# Recognition of Csm2 by a Designed Minibinder

The surface that this minibinder covers on the bacterial CRISPR system Cms protein Csm2 is built mostly from helices, with a short stretch of loop. It mixes nonpolar side chains with both acidic and basic ones. The binder, 86 residues long, meets it with helices, strands and loops.

Target sequence: MNQYNRAGYGGGGQQGGRQQGYAGGRDLPRDDRVTNYWPDYLKGGYFDDDGCLKIEYVSREKVEPLVKKMASLTSHQVRRYFGHCRALETRLKSGGTSWTAVWPEVKKLAIAASDGVSKSPPKIPTLFHDFIQRNVDAIKSEKDFLKGFLPHFEALVGFGQAHFKKERS

Starting binder sequence: QSIFDPQLQVPVIINGKKYVLIKDLDDPNGPIFREPIEDDEVDFPEGMAFILARSGFSVESARKKLKGKVSEEELKKILEELEKLQ

Co-folded model of the target and the binder:
Amino acid sequence: MNQYNRAGYGGGGQQGGRQQGYAGGRDLPRDDRVTNYWPDYLKGGYFDDDGCLKIEYVSREKVEPLVKKMASLTSHQVRRYFGHCRALETRLKSGGTSWTAVWPEVKKLAIAASDGVSKSPPKIPTLFHDFIQRNVDAIKSEKDFLKGFLPHFEALVGFGQAHFKKERS
Amino acid sequence: QSIFDPQLQVPVIINGKKYVLIKDLDDPNGPIFREPIEDDEVDFPEGMAFILARSGFSVESARKKLKGKVSEEELKKILEELEKLQ
């Protein structure tokens, strides 16, 4: 029994968990957002003042912790989204298609993510849906797509390779 | 019902291996793709160099931006691979 620990000290030591939890307010379990883990995500777009992709968007330090929160994301779903992007890249680089023609196809990522997260059971986690939505909203140009989003998404795929659920087709 | 074009067969890197789209799980009546086997593995320095080249980094800009973000051994390997891609 024993318990002398209760209490005697518990009276003054509340803490505990204190305020370290939540920037910008209280999270709900179903409102998992990239900014819960990366507060300034995509503020100011993809590029730094030198015109380079902000290195944190391809860094293990920022990208791997984010993708670990997407652990229910399957390899098949990752291939769907990233494969779509790589196909669009190929069309742009072949010279037969303009950004104006490709931009609606980039927006289909957001439509697919909204559909996937709305299924019962969901096909993708809420955090991946938020990731897609934020990036689609940030892409305003061919440069944003080719030099910003694609390298960033490729880093997410690369650093996430050990974390995505595998599926046999 | 599928939003993505199931005829697109673009390699993706998952778990260090290249794959192509095999089947759209959101379209059960869609085409069944063959699974071409790419047995290349892309290690971290090579994969990172490819990402940086795609974003338009030079060896010098990559060195400046990655300093302190990866180990010096990793940085050396990444820059060697990036130079091959220039």

All structures and binding effects here are computed rather than measured, and may be mistaken. Each step mutates the binder and compares the variant with the reference, the best design so far, which at the outset is the starting sequence.

## 1. Pro11Trp and Arg54Tyr

Pro11, in the binder's first strand, has no stable contact with the target. Arg54, in its first helix, forms salt bridges with target Glu89 and Glu154 and a backbone hydrogen bond to Lys147, while lying near the like charges of Arg86 and Lys93.

Of the reference and the variant, the better predicted binder is the reference. The variant has no reliable placement on the target. Loss of the salt bridges is a plausible cause, although the tryptophan may contribute.

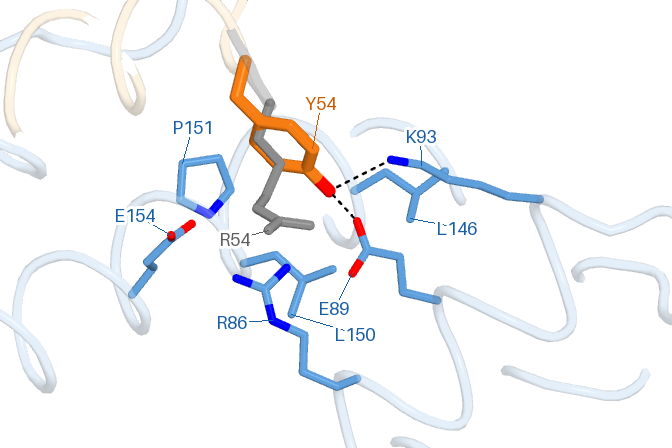
Arg54Tyr, with the old side chain in gray, the new one in orange, and target residues including Arg86, Glu89 and Glu154 in blue. These views use one predicted model apiece and draw its polar contacts as dashes; the description keeps to bonds found in a majority of the models.

## 2. Ile3Phe and Arg54Val

Valine now replaces the salt-bridging Arg54, and phenylalanine replaces Ile3, a loop residue with no steady partner on the target.

The pair makes for a worse predicted binder, whose contacts cannot be assigned. Valine is short, uncharged and less suited to a helix than arginine, which may explain the result, though its effect cannot be separated from that of Ile3Phe.

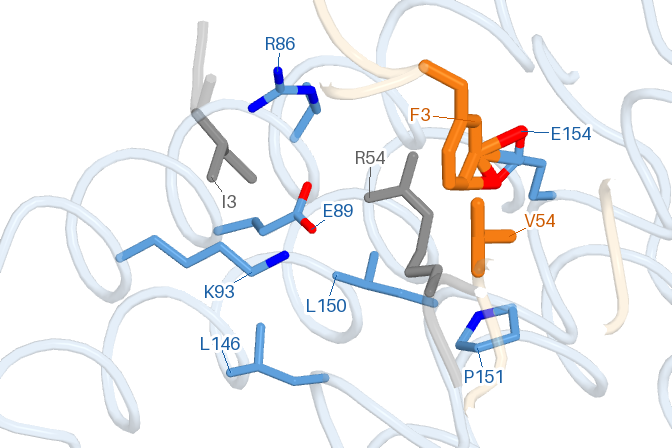
Arg54Val and Ile3Phe, with target residues including Glu89, Lys93 and Glu154.

## 3. Ile14Ser and Lys65Asn

Ile14, in the first strand, makes no lasting target contact. Lys65, in the second helix, pairs with target Asp48 and Asp50 and rests against Cys52 and Ile55.

The variant's modelled grip is looser than before, and no dependable bound arrangement emerges. Asparagine has neither lysine's charge nor its long nonpolar stem, so it probably suits this acidic loop less well. The serine might also disturb the binder's fold.

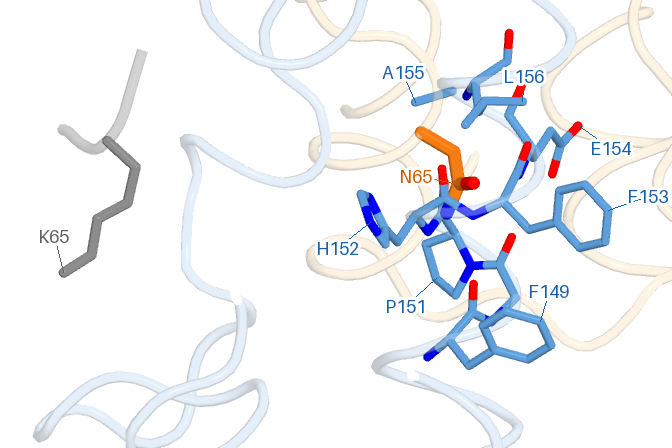
Lys65Asn overlaid on the reference pose, with target residues Phe149 through Leu156.

## 4. Asp24Glu

Asp24, in the binder's second strand, forms a salt bridge with target Arg80. Glutamate keeps the charge and adds a methylene group.

The computed verdict is no real difference, and the reference is kept. The binder shifts on the target, and Glu24 finds no steady partner. This particular salt bridge seems dispensable, or else the shift compensates for it.

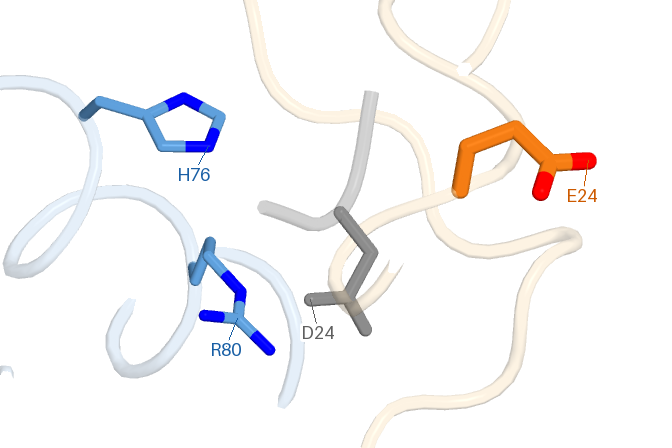
Asp24Glu, with target His76 and Arg80.

## 5. Phe57Arg and Lys65Thr

Phe57, in the loop between the binder's helices, lies against target Cys52, Leu53 and Ile55. Lys65 shares part of that patch and bridges to target Asp48 and Asp50.

The mutations are predicted to impair binding, and the variant's position is uncertain. One puts a charge where a ring met nonpolar groups, and the other removes a charge that met carboxylates, so either could be responsible.

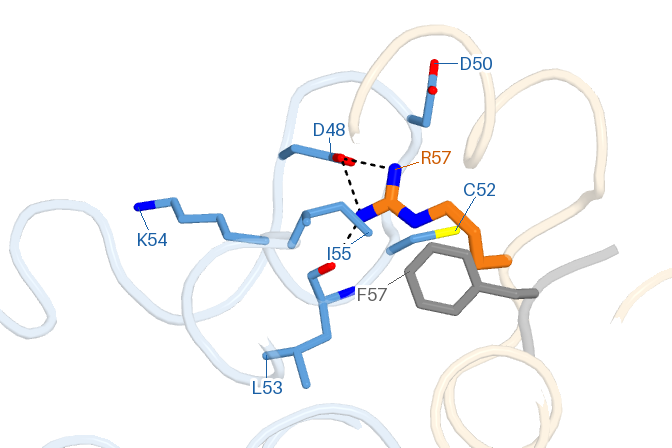
Phe57Arg, with target residues including Cys52, Leu53 and Ile55.

## 6. Ile3Leu and Phe4Thr

Both positions lie in the binder's N-terminal loop. Ile3 has no stable target contact, while Phe4 leans on target Arg80.

Neither design is clearly the better predicted binder, so the reference stands. The pose moves, and neither new residue holds a contact. The ring's contact with Arg80 apparently contributes little in this design.

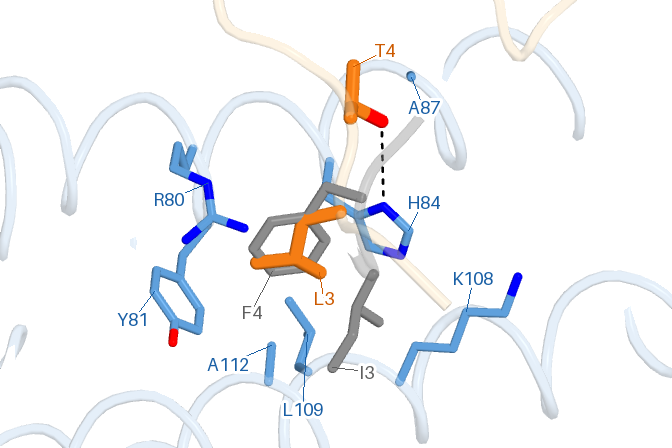
Phe4Thr and Ile3Leu, with target residues including Arg80, Tyr81 and Leu109.

## 7. Leu25Tyr and Gly56Tyr

These binder loop residues only graze the target, Leu25 at Lys123 and Gly56 at Lys147.

The two tyrosines make for a worse binder in the prediction, with no well-defined complex. Such faint original contacts do not explain the loss. Glycine may permit a turn after the first helix that tyrosine resists, but that is conjecture.

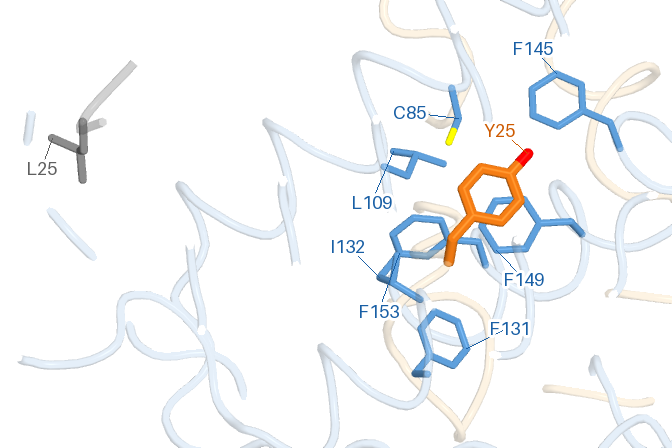
Leu25Tyr overlaid on the reference pose, with target residues including Cys85, Leu109 and Phe131.

## 8. Tyr19Glu and Asp26Glu

Tyr19, in the second strand, has no regular target partner. Asp26, in a loop, sits against target Arg80 and forms salt bridges with it and with Lys123.

The variant's hold is expected to be looser than the reference's, and its placement is unresolved. The longer acid may fit the basic pair poorly, or losing the tyrosine may weaken the binder's sheet.

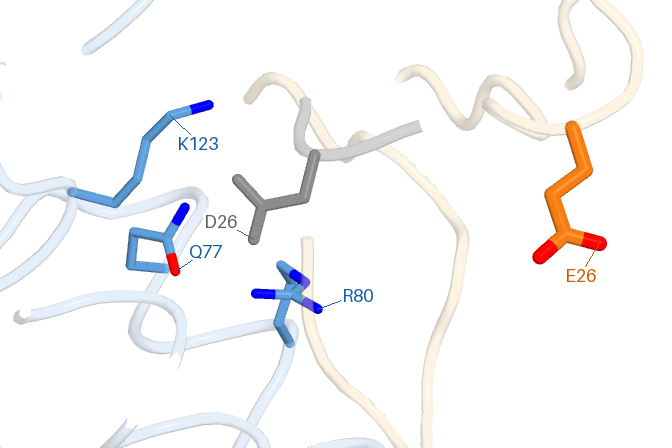
Asp26Glu overlaid on the reference pose, with target Gln77, Arg80 and Lys123.

## 9. Phe4Ile and Ser55Leu

Binder Phe4 touches target Arg80. Ser55, in the first helix, nestles against target Leu53 and Pro151 and hydrogen-bonds to the backbone of Lys147.

The prediction for this pair is worse binding, without a trustworthy pose. Because position 4 tolerates threonine in step 6, suspicion falls on Ser55Leu, which removes a hydroxyl and adds bulk. Neither mutation is tested alone, however.

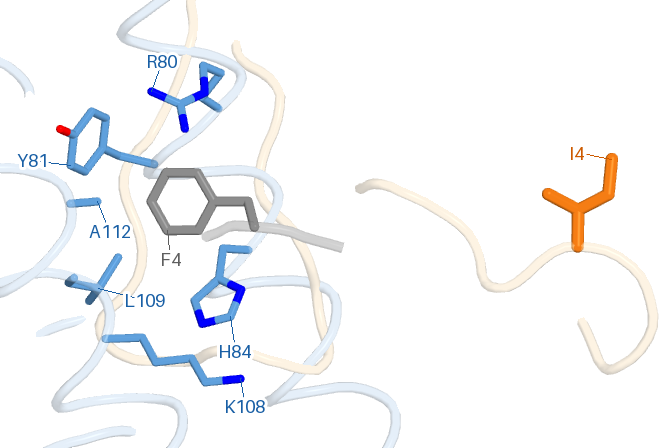
Phe4Ile overlaid on the reference pose, with target residues including Arg80, Tyr81 and Ala112.

## 10. Lys65Thr

This mutation from step 5 now stands alone, replacing the lysine that meets target Asp48, Asp50, Cys52 and Ile55.

In the model, Lys65Thr appears to impair binding, and the binder finds no settled position. This change is therefore sufficient for a loss, probably because threonine can neither pair with the aspartates nor match lysine's reach. The same reasoning fits asparagine in step 3.

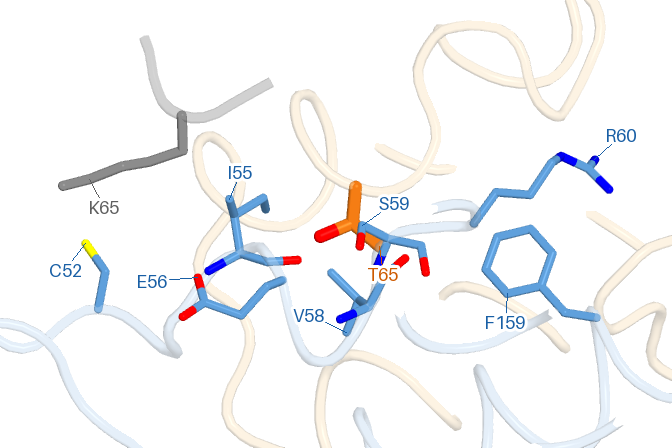
Lys65Thr overlaid on the reference pose, with target residues including Cys52, Ile55 and Val58.

## 11. Ile13Val and Phe57Leu

Ile13, in the first strand, lacks a consistent target contact, whereas Phe57 covers target Cys52, Leu53 and Ile55. Both replacements are smaller but still nonpolar.

Of the two designs, the reference is expected to bind better. The variant's contacts remain undefined. Leucine may cover the patch less fully than an aromatic ring, although the valine could also affect the binder's internal packing.

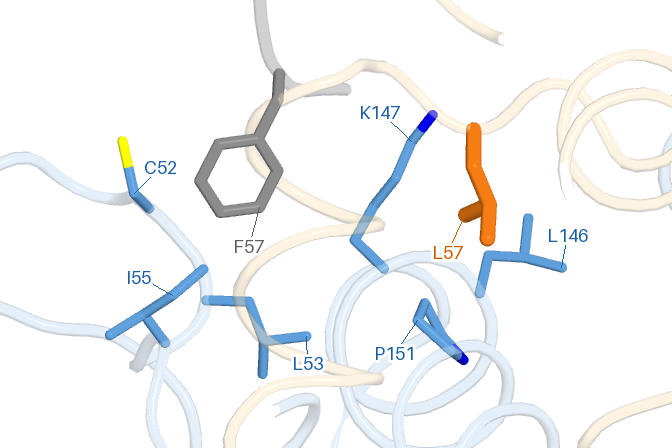
Phe57Leu overlaid on the reference pose, with target residues including Cys52, Leu53 and Ile55.

## 12. Arg54Asn and Lys65Glu

Both original residues pair with target acids, Arg54 with Glu89 and Glu154, and Lys65 with Asp48 and Asp50.

Together the mutations give a poorer computed binder that cannot be placed with confidence. Neither replacement can form those salt bridges, and Glu65 would probably repel the target's aspartates.

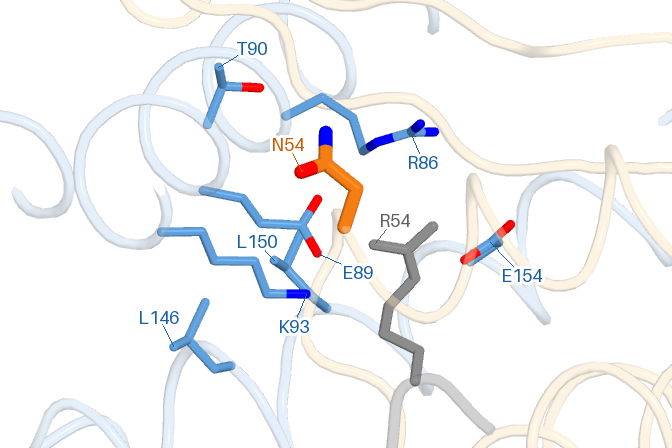
Arg54Asn overlaid on the reference pose, with target residues including Arg86, Glu89 and Glu154.

## 13. Ile22His

Ile22, in the binder's second strand, just brushes target Arg79.

The variant's predicted grip is about as tight as before, and the reference is retained. Although the pose shifts, His22 likewise only skims Arg79. So marginal a contact probably places few demands on the side chain.

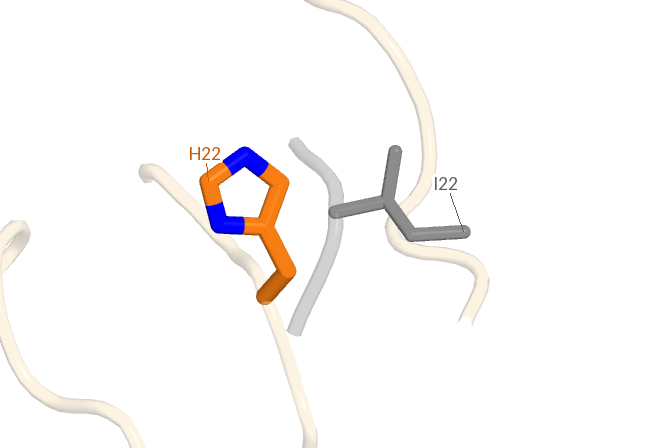
Ile22His, with the reference binder overlaid on the new pose and no target residue near enough to be drawn.

## 14. Phe33Ile

Phe33 lies in the binder's third strand and has no stable contact with the target.

The computed verdict is better binding, and the variant becomes the reference. The binder shifts, and Ile33 settles against target Arg86 and Ala87. Elsewhere, target Arg80 gains a backbone hydrogen bond from binder Phe4, a salt bridge with Asp5, and a hydrogen bond from Gln7 to its own backbone. The smaller, β-branched isoleucine suits a strand and may let this face of the binder seat more closely.

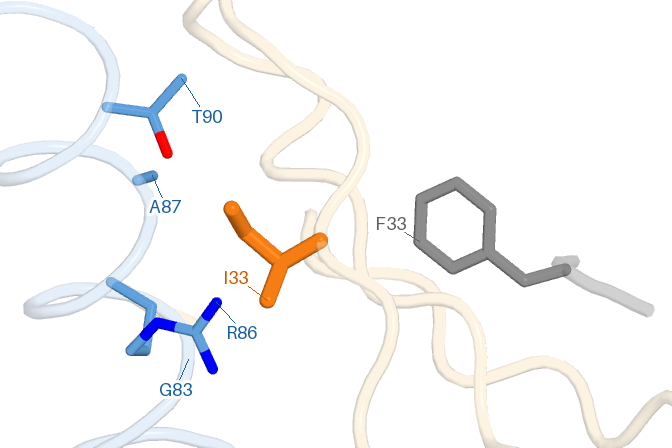
Phe33Ile, with the earlier binder overlaid on the new pose, beside target Gly83, Arg86, Ala87 and Thr90.

## 15. Glu35Asp

In the new reference, Glu35 of the third strand lies against target Phe82 and forms a salt bridge with Arg86.

Glu35Asp is predicted to impair binding severely, leaving no credible pose. Since the charge is unchanged, length is the likely issue: aspartate may be too short to reach Arg86 while covering Phe82. It is also generally less favorable in a strand.

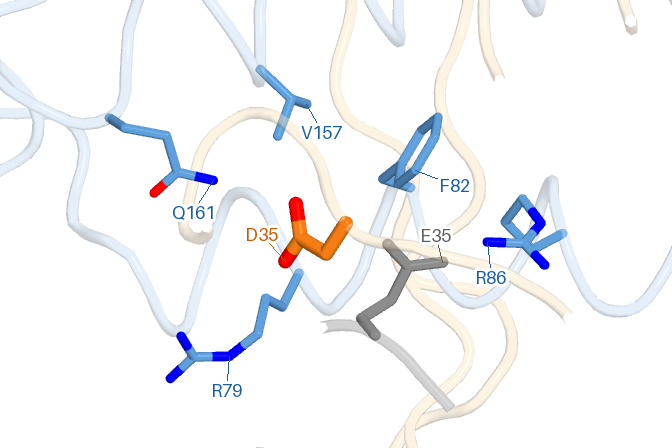
Glu35Asp overlaid on the reference pose, with target residues including Arg79, Phe82 and Arg86.

## 16. Asp5Ser and Phe50Arg

Asp5, in the N-terminal loop, forms salt bridges with target Arg80 and Lys123. Phe50, in the first helix, has no steady target partner.

Of the two designs, the variant is by far the better predicted binder, and both mutations carry forward. Ser5 gives up the salt bridges and makes a backbone hydrogen bond to target Arg80. Arg50 pairs with target Glu154, and binder Asp40 gains a salt bridge with target Arg60. The new ion pairs plausibly outweigh those lost, but the share due to each mutation is unknown.

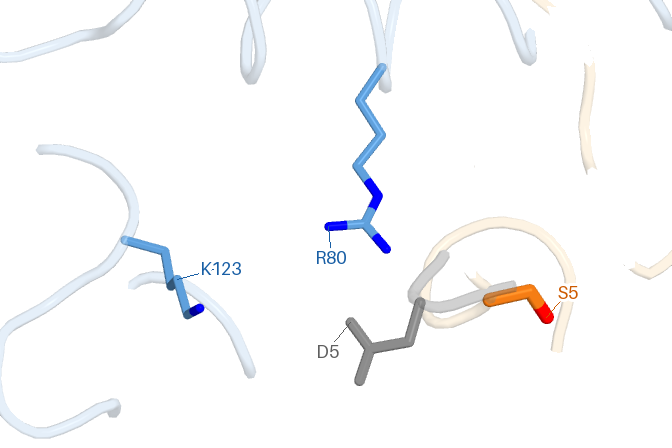
Asp5Ser, with target Arg80 and Lys123.

## 17. Glu38Phe and Gly47Leu

Glu38, in a binder loop, lightly touches target Gln161. Gly47, in the first helix, makes no lasting contact.

The pair makes for a better predicted binder and becomes the reference. Leu47 rests on target Gly158 and Phe159, while Phe38 only grazes Gly158 and Gln161. Binder Ile37 gains contact with target Gln161, whereas Ile22 loses its packing against target Arg79, and Met48 against target Val58. Leucine probably fills space over the target's glycine and steadies the binder's helix, though Phe38 may contribute too.

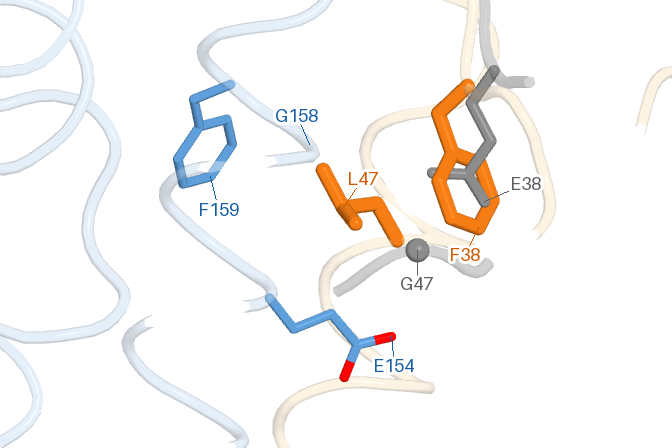
Gly47Leu and Glu38Phe, with target Glu154, Gly158 and Phe159.

## What Csm2 asks of a binder

The best design overall is that of step 17, which carries Asp5Ser, Phe33Ile, Glu38Phe, Gly47Leu and Phe50Arg. It is predicted to bind far better than the starting design, and its interface is modelled with confidence.

Final binder sequence: QSIFSPQLQVPVIINGKKYVLIKDLDDPNGPIIREPIFDDEVDFPELMARILARSGFSVESARKKLKGKVSEEELKKILEELEKLQ

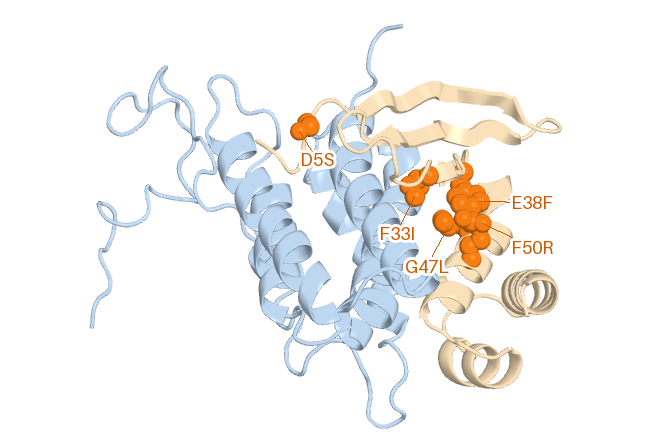
The whole final complex, with the target in pale blue, the binder in pale orange, and side chains that differ from the start as orange spheres.

The predictions favor long, complementary charged side chains. The clearest cases, each tested alone, are binder Lys65 at target Asp48 and Asp50, and binder Glu35 at target Phe82 and Arg86. Arginines at binder positions 50 and 54 suit target Glu154, with Arg54 also reaching Glu89, although this evidence comes from paired mutations.

They also favor side chains sized to their sites. Isoleucine is preferred to phenylalanine at binder position 33, against target Arg86 and Ala87. With less certainty, position 47 calls for leucine over target Gly158 and Phe159, position 57 for an aromatic ring over Cys52, Leu53 and Ile55, and position 55 for a small hydroxyl beside the Lys147 backbone. Binder Phe44, Met48, Ile51 and Leu66 add nonpolar contacts that no step tests.

The changes to avoid, by these predictions, are shortening Glu35 and removing the positive charge of Lys65, and probably also replacing Arg54 or Phe57 or enlarging Ser55 or Gly56. Binder positions 3, 4, 22 and 24 accept some substitution in the starting design. That tolerance may not carry over to the final complex, where Ile3 meets target Lys108 and Ala112, and Phe4 lies among target Arg80, Tyr81, Leu109 and Ala112.